The target is a protein containing a CMP/dCMP-type deaminase domain. Its binding site spans two helical stretches and the loops that follow them, mixing hydrophobic side chains with several glutamates.

Target sequence: MSEHSRYISRTVELANRAMESGNHPFGALLVHNGKVLLEAENTIISENDATRHAELNLVSHASHQLAPDILRECTLYTSTEPCAMCAGAIYWAGIRKVVYGGSAEVLSQIAGPGIGISGQEVFSTCHQSVELIGPVAEELCSEVHLRYWPHPS

The starting design is an 89-residue minibinder: GSRRYTLDFDDDNVASVDVLVLKLSDGRIYAFVTVTLDTPMDKDDLKDLAEDVADDVEDVLDLDFNYIYVEIKNAPNPREKARFRFKRQ

Folding the sequences together gives this model.
């Protein structure tokens, strides 16, 4: 299992925990020099706040705790490709490398449409480049969504 | 496991058909199909197109899909999308 696949697998574990807690199935974590510094889950339902995506929770907490030069050296791992809101938050936090599990395109087929404009589109227009790597272990990441969201009858 | 395919589809409106096949740990098999149009189609024709593409995906790939999800891009209008979900097995 590749290094990226191992971290993505952990984000899927976090996504499952979010689901078991009654939230949407999304997880994210931040890695610096091979060490996980922070983990986060979706908390939209439990916090009654539509902005509480796993990535947004993660970068908000990271910005409170970590220096900007540390954040720039981090890699953000997330179970599903970031939406446009989270892409903006990641950029403002100073993070420049992102690895995702399942694609937003596949998620939109499973769960329905998102905002419209993609996180990839947001990153592509940023003044500083953001490396976006994925999908990684997409069947593992998509499986959690296929368990959570309704199927056709 | 996952695998991606690009298929030819015989329709003048269709620019491309891209398929992601996912085989889950419990043995279920899914297709996530993206159909990109380069010519607009009436909304009323989209479900029929999606069904035809789903049938073609099954025939060409020769797999026993449990579900086939189809997204048609640039339909009914440019930059819009239509989504269809088919239970197979």
């Amino acid at each position: 299992m590749s290094e990226h696949s191992r971290y993505i697998s952990r984000t899927v574990e976090l996504a499952n925990r979010a689901m078991e807690s009654g939230n949407h199935p999304f997880g994210a974590l931040l890695v610096h020099n091979g060490k996980v510094l922070l983990e986060a889950e979706n908390t939209i339902i439990s916090e009654n706040d539509a902005t509480r995506h796993a990535e947004l929770n993660l970068v908000s907490h990271a910005s409170h705790q970590l220096a900007p030069d540390i954040l720039r050296e981090c890699t953000l791992y997330t179970s599903t490709e970031p939406c446009a809101m989270c892409a903006g938050a990641i950029y403002w936090a100073g993070i420049r490398k992102v690895v995702y599990g399942g694609s937003a395109e596949v998620l939109s087929q499973i769960a329905g449409p998102g905002i419209g404009i993609s996180g990839q589109e947001v990153f592509s227009t940023c003044h500083q480049s953001v490396e976006l790597i994925g999908p990684v272990a997409e069947e593992l990441c998509s499986e959690v969504h296929l368990r959570y969201w309704p199927h056709p009858s | 496991g996952s695998r991606r395919y690009t298929l030819d589809f015989d329709d003048d409106n269709v620019a491309s058909v891209d398929v992601l096949v996912l085989k889950l740990s419990d043995g279920r098999i899914y297709a996530f199909v993206t159909v990109t149009l380069d010519t607009p189609m009436d909304k009323d024709d989209l479900k029929d197109l999606a069904e035809d593409v789903a049938d073609d995906v099954e025939d060409v790939l020769d797999l026993d899909f449990n579900y086939i999800y189809v997204e048609i891009k640039n339909a009914p209008n440019p930059r819009e999308k239509a989504r269809f979900r088919f239970k197979r097995q």

All structures and binding effects described here are computed, and none is measured.

The binder lays its beta sheet across the site. Its Phe32 rests on target Val106, Gln109, Ile110 and Leu146, while its Arg4 and Lys73 form salt bridges with target Glu138 and Glu105, respectively. Throughout, residues numbered above 100 are the target's and the rest are the binder's. Each variant is built on and compared with the current lead, initially the starting design.

Would changing leucine 24 to lysine and tyrosine 67 to asparagine compromise the binder's hold? Yes, severely, the prediction says. Leu24 originally touches target Glu143 and Leu146, and Tyr67 lies against His151 and Pro152. Polar replacements may sacrifice that packing, but the variant cannot be placed reliably, so its contacts are unknown.

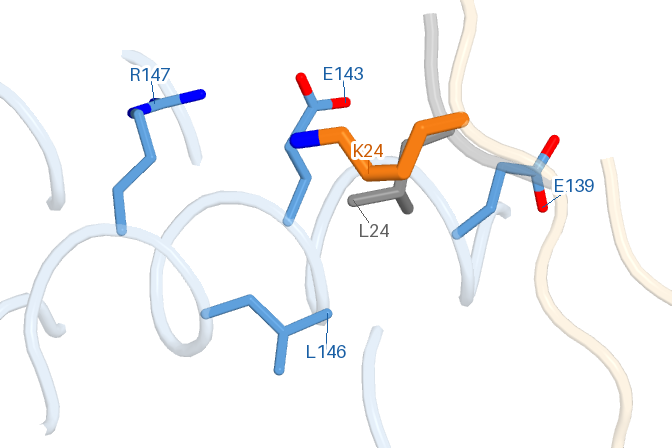
Leucine 24 (gray) to lysine (orange), overlaid on the earlier pose near target Glu139, Glu143, Leu146 and Arg147 (blue). Throughout, dashed lines are the polar contacts of just the one model drawn; the text follows the consensus of the predictions, so the two can differ.

How do serine 2 to lysine, arginine 4 to histidine and arginine 85 to tryptophan affect affinity? Predicted affinity decreases sharply. Lys2 gains salt bridges to target Glu105 and Glu138, while position 4 trades its Glu138 bridge for a hydrogen bond to Glu105. Trp85 meets His151 and Pro152 but lacks arginine's bonds to the backbone of Gln109 and Ile110. The binder shifts, and the new contacts apparently fail to compensate.

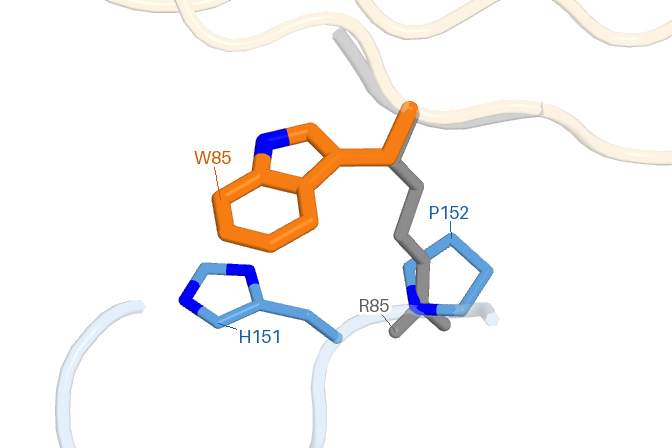
Arginine 85 to tryptophan near target His151 and Pro152, with the old binder overlaid on the new pose.

In what direction, if any, would glutamate 71 to methionine and lysine 73 to proline move binding? It is predicted to stay put, and the current lead stands. Met71 still touches target Gln109 and removes a negative charge beside Glu105, but Pro73 gives up the salt bridge to that glutamate. The two effects may cancel.

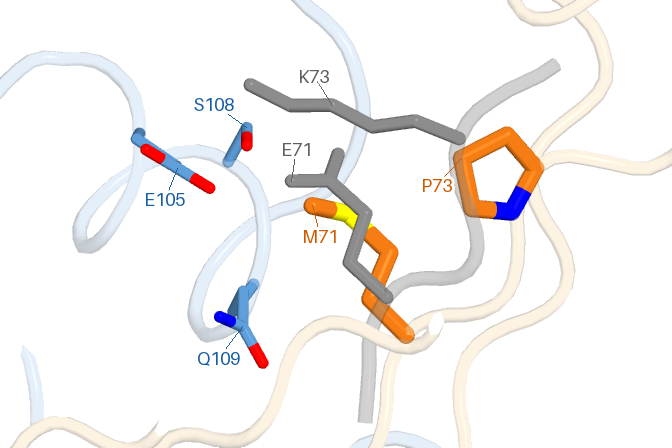
Glutamate 71 to methionine and lysine 73 to proline, with target Glu105, Ser108 and Gln109.

Plainly, do tyrosine 69 to threonine and glutamate 71 to threonine help or harm binding? They harm predicted binding greatly. Tyr69 covers target Gln109 and Ile110, and Glu71 also contacts Gln109, whereas both threonines only graze Gln109. They are probably too short to fill this space.

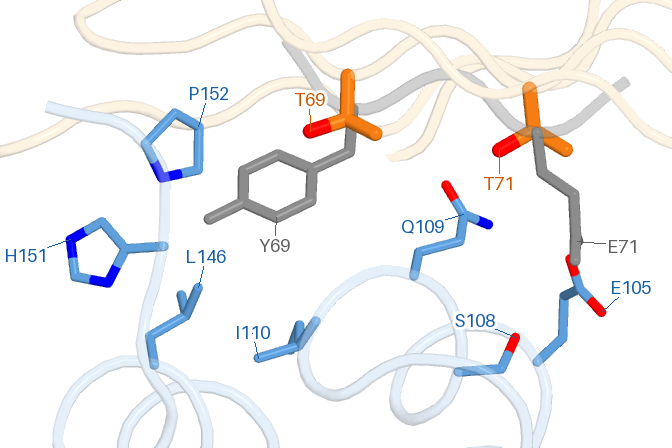
Tyrosine 69 and glutamate 71 each changed to threonine, near target Glu105, Gln109 and Ile110.

Is binding lost with arginine 4 to alanine and glutamate 71 to lysine? Yes, predicted binding declines. Lys71 turns the repulsion from target Glu105 into a salt bridge, but Ala4 cannot keep the bridge to Glu138. Binder Tyr30 also leaves His151, and Phe32 leaves Leu146. These losses seem to outweigh the improved charge match.

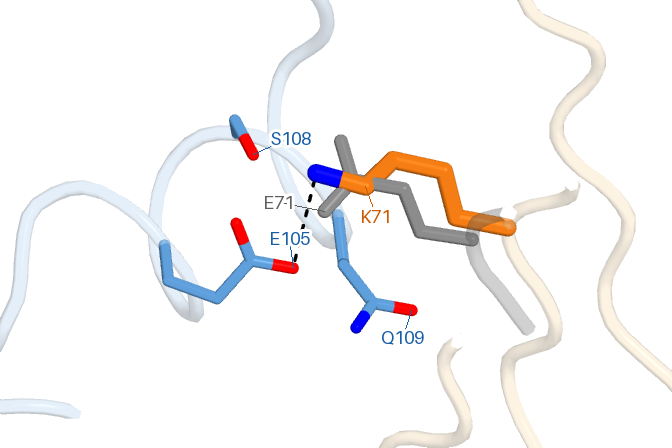
Glutamate 71 to lysine, with target Glu105, Ser108 and Gln109.

What are leucine 22 to methionine, arginine 28 to glutamate and glutamate 71 to methionine likely to do to binding? Likely enhance it, and this variant becomes the current lead. Leu22 touches only target Glu139, while the longer, flexible Met22 also reaches Val106, Glu138 and Ser142. Met71 lies against Ser108 and Gln109 without repelling Glu105, and this time Lys73 remains. Glu28 gives up only a faint contact with His151. Broader packing and less repulsion may both contribute.

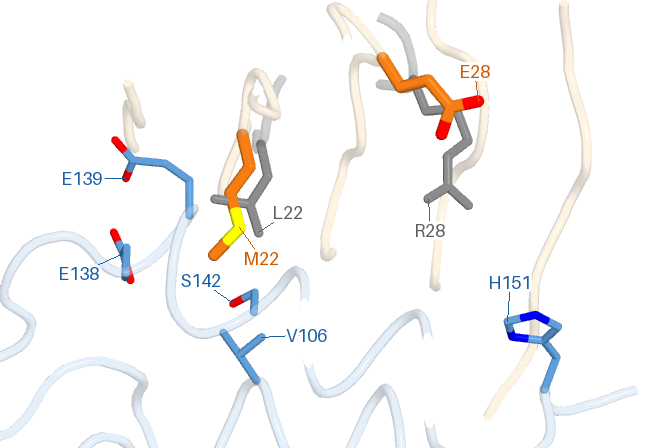
Leucine 22 to methionine and arginine 28 to glutamate, with target Val106, Glu138, Glu139, Ser142 and His151.

Would alanine 15 to glutamate and methionine 22 to leucine compromise the hold? Yes, it would probably loosen. Position 22 retreats to target Glu139 alone, and binder Thr34 loses its hydrogen bonds to Glu105 and Gln109. Position 15 has no stable contact either way, which suggests that methionine's reach matters, though Glu15 could act indirectly.

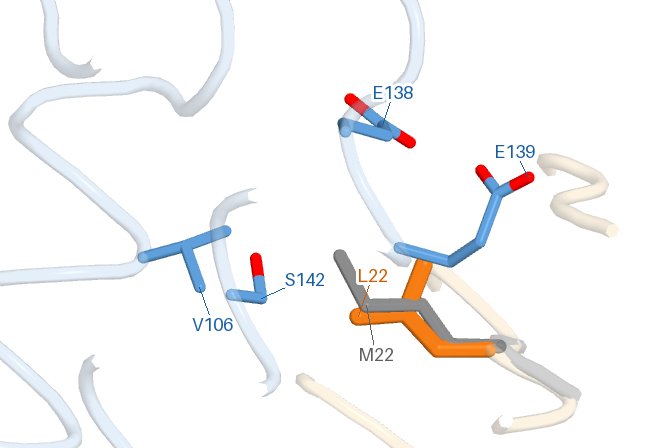
Methionine 22 to leucine, with target Val106, Glu138, Glu139 and Ser142.

What effect do leucine 24 to tyrosine and phenylalanine 84 to tyrosine have on affinity? Computed affinity decreases. Tyr24 extends beyond target Glu143 to Glu139 and Leu146 and hydrogen-bonds to Ser142, but neighboring binder Ser25 loses its bonds to Glu143. Position 84 merely stops brushing Pro152. The bulky ring at 24 may gain contacts at its neighbor's expense.

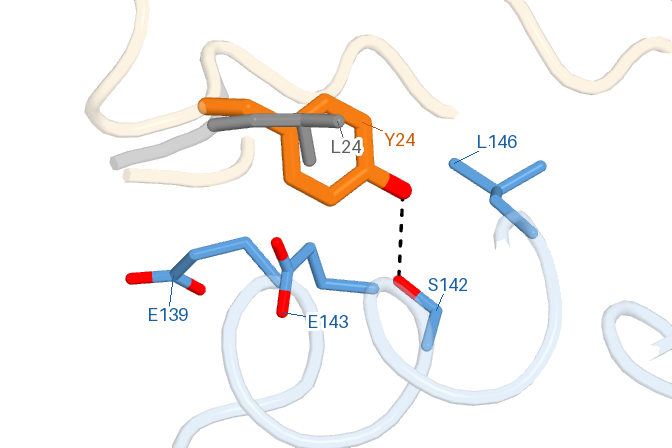
Leucine 24 to tyrosine, with target Glu139, Ser142, Glu143 and Leu146.

Which way, if any, would phenylalanine 32 to leucine and arginine 83 to lysine move binding? Steeply downward, by prediction. Leu32 keeps target Val106 and Ile110 but misses Gln109. Arg83 bonds to the Gln109 backbone and touches Gly112 and Pro152, whereas Lys83 turns to Ser108. Both changes look conservative, yet the flat aromatic ring and the broad guanidinium group may offer shapes their replacements cannot.

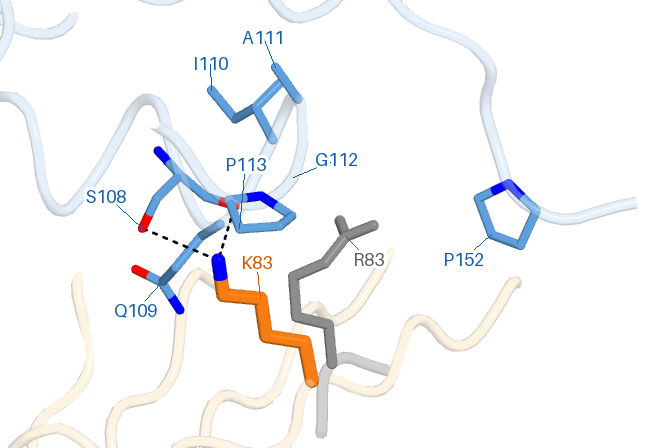
Arginine 83 to lysine, near target Ser108, Gln109, Gly112 and Pro152.

Put simply, do arginine 4 to glutamate and tyrosine 30 to alanine help or harm? They are expected to harm binding badly. Glu4 loses the salt bridge to target Glu138, and Ala30 cannot reach Leu146 as tyrosine does. Adding negative charge near an acidic surface and uncovering a hydrophobic side chain could each be costly.

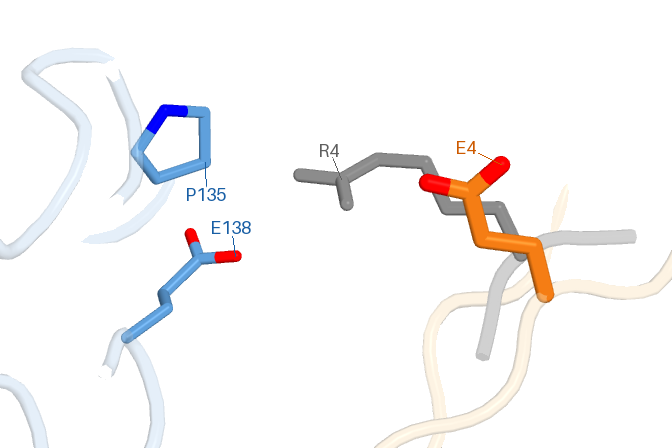
Arginine 4 to glutamate, with target Pro135 and Glu138.

Is binding lost with arginine 4 to histidine and leucine 24 to histidine? Yes, modelled binding falls a long way. His4, shorter and mostly uncharged, drops the bridge to target Glu138. Position 24 moves from Glu143 to Leu146 and Arg147, and binder Ser25 loses a backbone hydrogen bond with Glu143. The grip on the acidic helix seems to suffer at both positions.

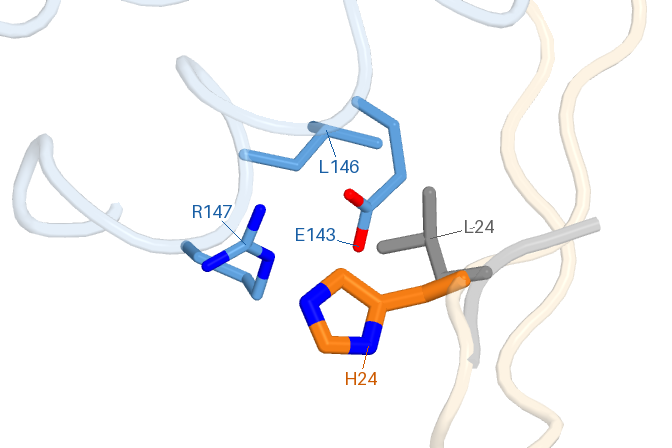
Leucine 24 to histidine near target Glu143, Leu146 and Arg147, with the old binder overlaid on the new pose.

What are lysine 23 to arginine, leucine 24 to glycine and valine 33 to isoleucine likely to do to binding? Likely diminish it. Arg23 and Ile33 turn marginal contacts into backbone hydrogen bonds with target Glu139 and Gln109, respectively. But Gly24, lacking a side chain, hardly meets Glu143, and binder Met22 slips off Val106 and Glu138. The lost packing probably outweighs the new bonds.

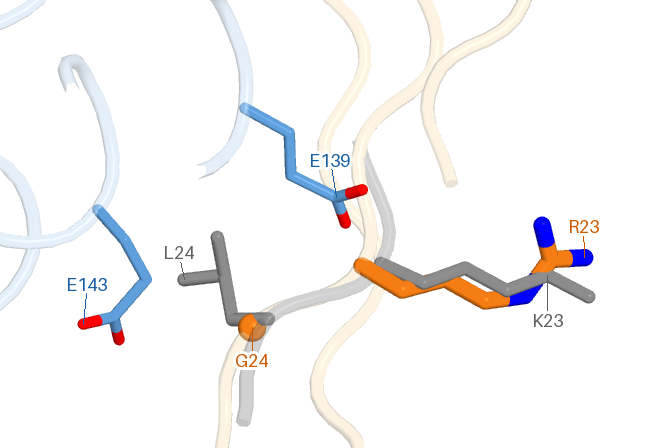
Leucine 24 to glycine and lysine 23 to arginine near target Glu139 and Glu143, with the old binder overlaid on the new pose.

Would lysine 73 to glutamine and arginine 83 to glutamate compromise the hold? Yes, they likely weaken it. Gln73 loses the salt bridge to target Glu105, and Glu83 only skims the surface where arginine bonds to the Gln109 backbone. A carboxylate cannot donate that hydrogen bond, and both changes make the binder more negative, which plausibly suits this acidic site poorly.

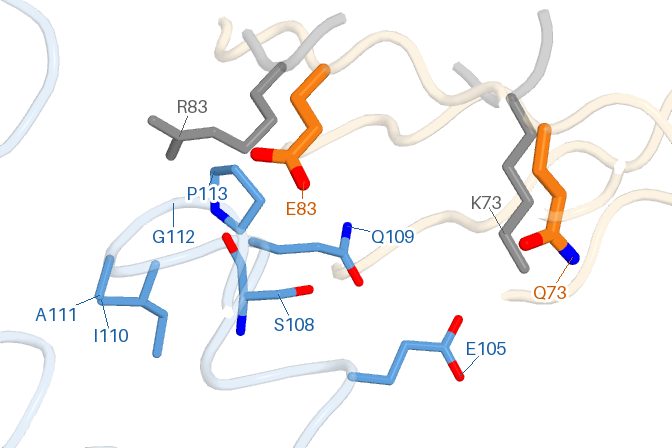
Arginine 83 to glutamate and lysine 73 to glutamine, near target Glu105, Ser108, Gln109 and Gly112.

How does affinity respond to methionine 22 to alanine, tyrosine 30 to phenylalanine and valine 33 to threonine? It is predicted to decrease. Ala22 keeps only target Glu139, losing Val106, Glu138 and Ser142. Phe30 still covers Leu146, and position 33 still just brushes Gln109. Shortening residue 22 is therefore the likeliest cause, though it is not tested alone.

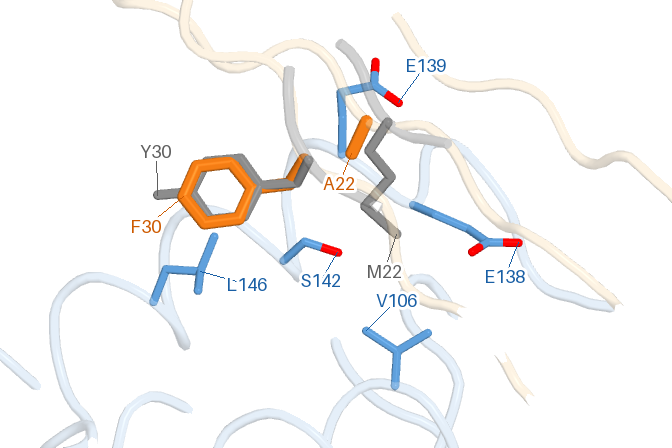
Methionine 22 to alanine and tyrosine 30 to phenylalanine, with target Val106, Glu138, Glu139, Ser142 and Leu146.

In what direction, if any, would leucine 24 to methionine and lysine 47 to arginine move binding? Upward, by prediction, making this the current lead. Met24 keeps target Glu143 and adds Glu139 while sparing binder Ser25's hydrogen bonds. On the binder's helix, Arg47 bonds to the backbone of target Ser153, where lysine makes no lasting contact. Binder Arg83 also gains a bond to the Ile110 backbone. Either change, or both, could account for the gain.

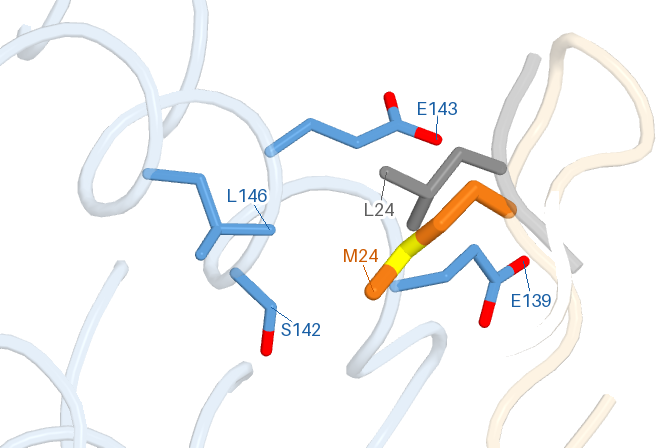
Leucine 24 to methionine, with target Glu139, Ser142, Glu143 and Leu146.

In plain terms, do lysine 23 to asparagine, phenylalanine 32 to isoleucine and methionine 71 to serine help or harm? They harm computed binding severely. Ile32 loses target Val106, Asn23 loses a faint touch on Glu139, and Ser71 still meets Gln109. The binder shifts, and its Ser2 and Met22 leave Glu138. Smaller side chains at 32 and 71 may seat the sheet less well.

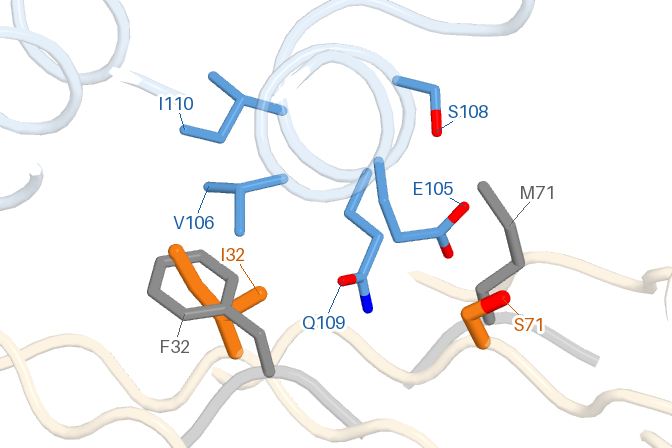
Phenylalanine 32 to isoleucine and methionine 71 to serine, near target Val106, Gln109 and Ile110.

Is binding lost with threonine 39 to glycine, proline 40 to serine and aspartate 62 to glycine? No, it is predicted to be preserved, and the current lead stays. These loop positions make no stable target contact before or after, which probably explains the tolerance. Binder Leu20 picks up target Glu138 without evident benefit.

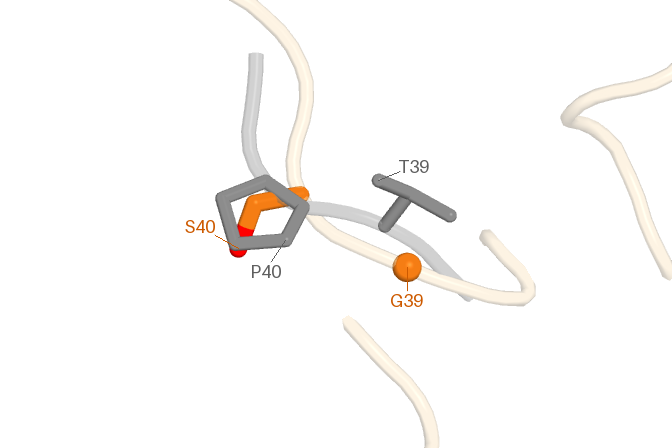
Threonine 39 to glycine and proline 40 to serine, with no target residue close enough to draw.

What are glutamate 51 to lysine and glutamate 80 to aspartate likely to do to binding? Likely nothing, so neither is kept. Position 51 on the helix and position 80 in a loop stay clear of the target in both forms. Even a charge reversal seems to matter little at this distance.

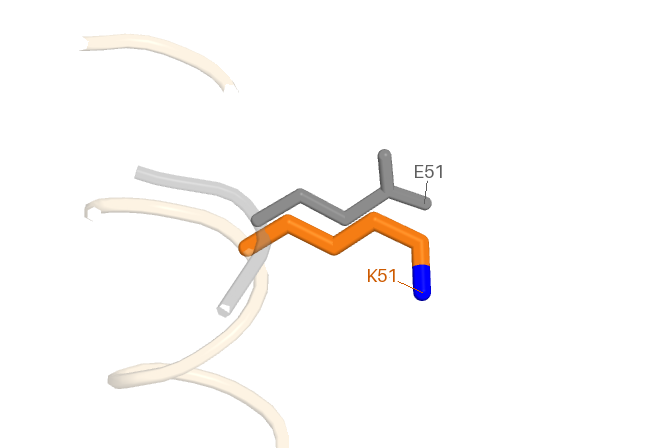
Glutamate 51 to lysine, with no target residue close enough to draw.

The best design overall carries leucine 22 to methionine, leucine 24 to methionine, arginine 28 to glutamate, lysine 47 to arginine and glutamate 71 to methionine. It is predicted to bind far better than the starting design, and its interface is modelled with confidence.

Final sequence: GSRRYTLDFDDDNVASVDVLVMKMSDGEIYAFVTVTLDTPMDKDDLRDLAEDVADDVEDVLDLDFNYIYVMIKNAPNPREKARFRFKRQ

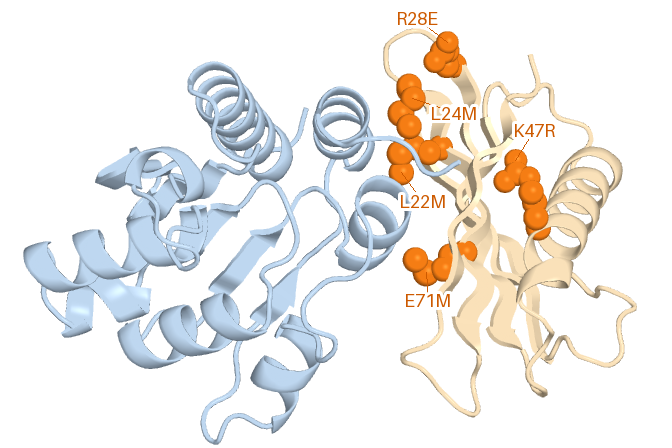
The final complex, with the target pale blue, the binder pale orange and side chains that differ from the start as orange spheres.

The predictions favor a binder with an aromatic center: Phe32 against target Val106, Gln109 and Ile110, Tyr69 against Ile110, Leu146 and Pro152, and Tyr30 against Leu146. Around it they favor long, flexible, uncharged side chains, with Met22 and Met24 along the helix from Glu138 to Glu143, and Met71 on Gln109. Small hydroxyl residues supply hydrogen bonds, Ser2 to Glu138, Ser25 to Glu143, and Thr34 to Glu105 and Gln109. Arginines at 47 and 83 bond to the target's backbone, while Arg85 rests on His151 and Pro152. Arg4 also seems worth keeping, since every variant replacing it fares worse, although its salt bridge is not among the final contacts.

The predictions disfavor shrinking the central aromatics, shortening residue 22, replacing Arg83, and placing glycine, lysine or a ring at 24. Extra negative charge facing the target's glutamates also looks unhelpful, whereas the distant loop and helix positions tested are tolerant. Because every variant combines changes, each preference for a single position remains an inference.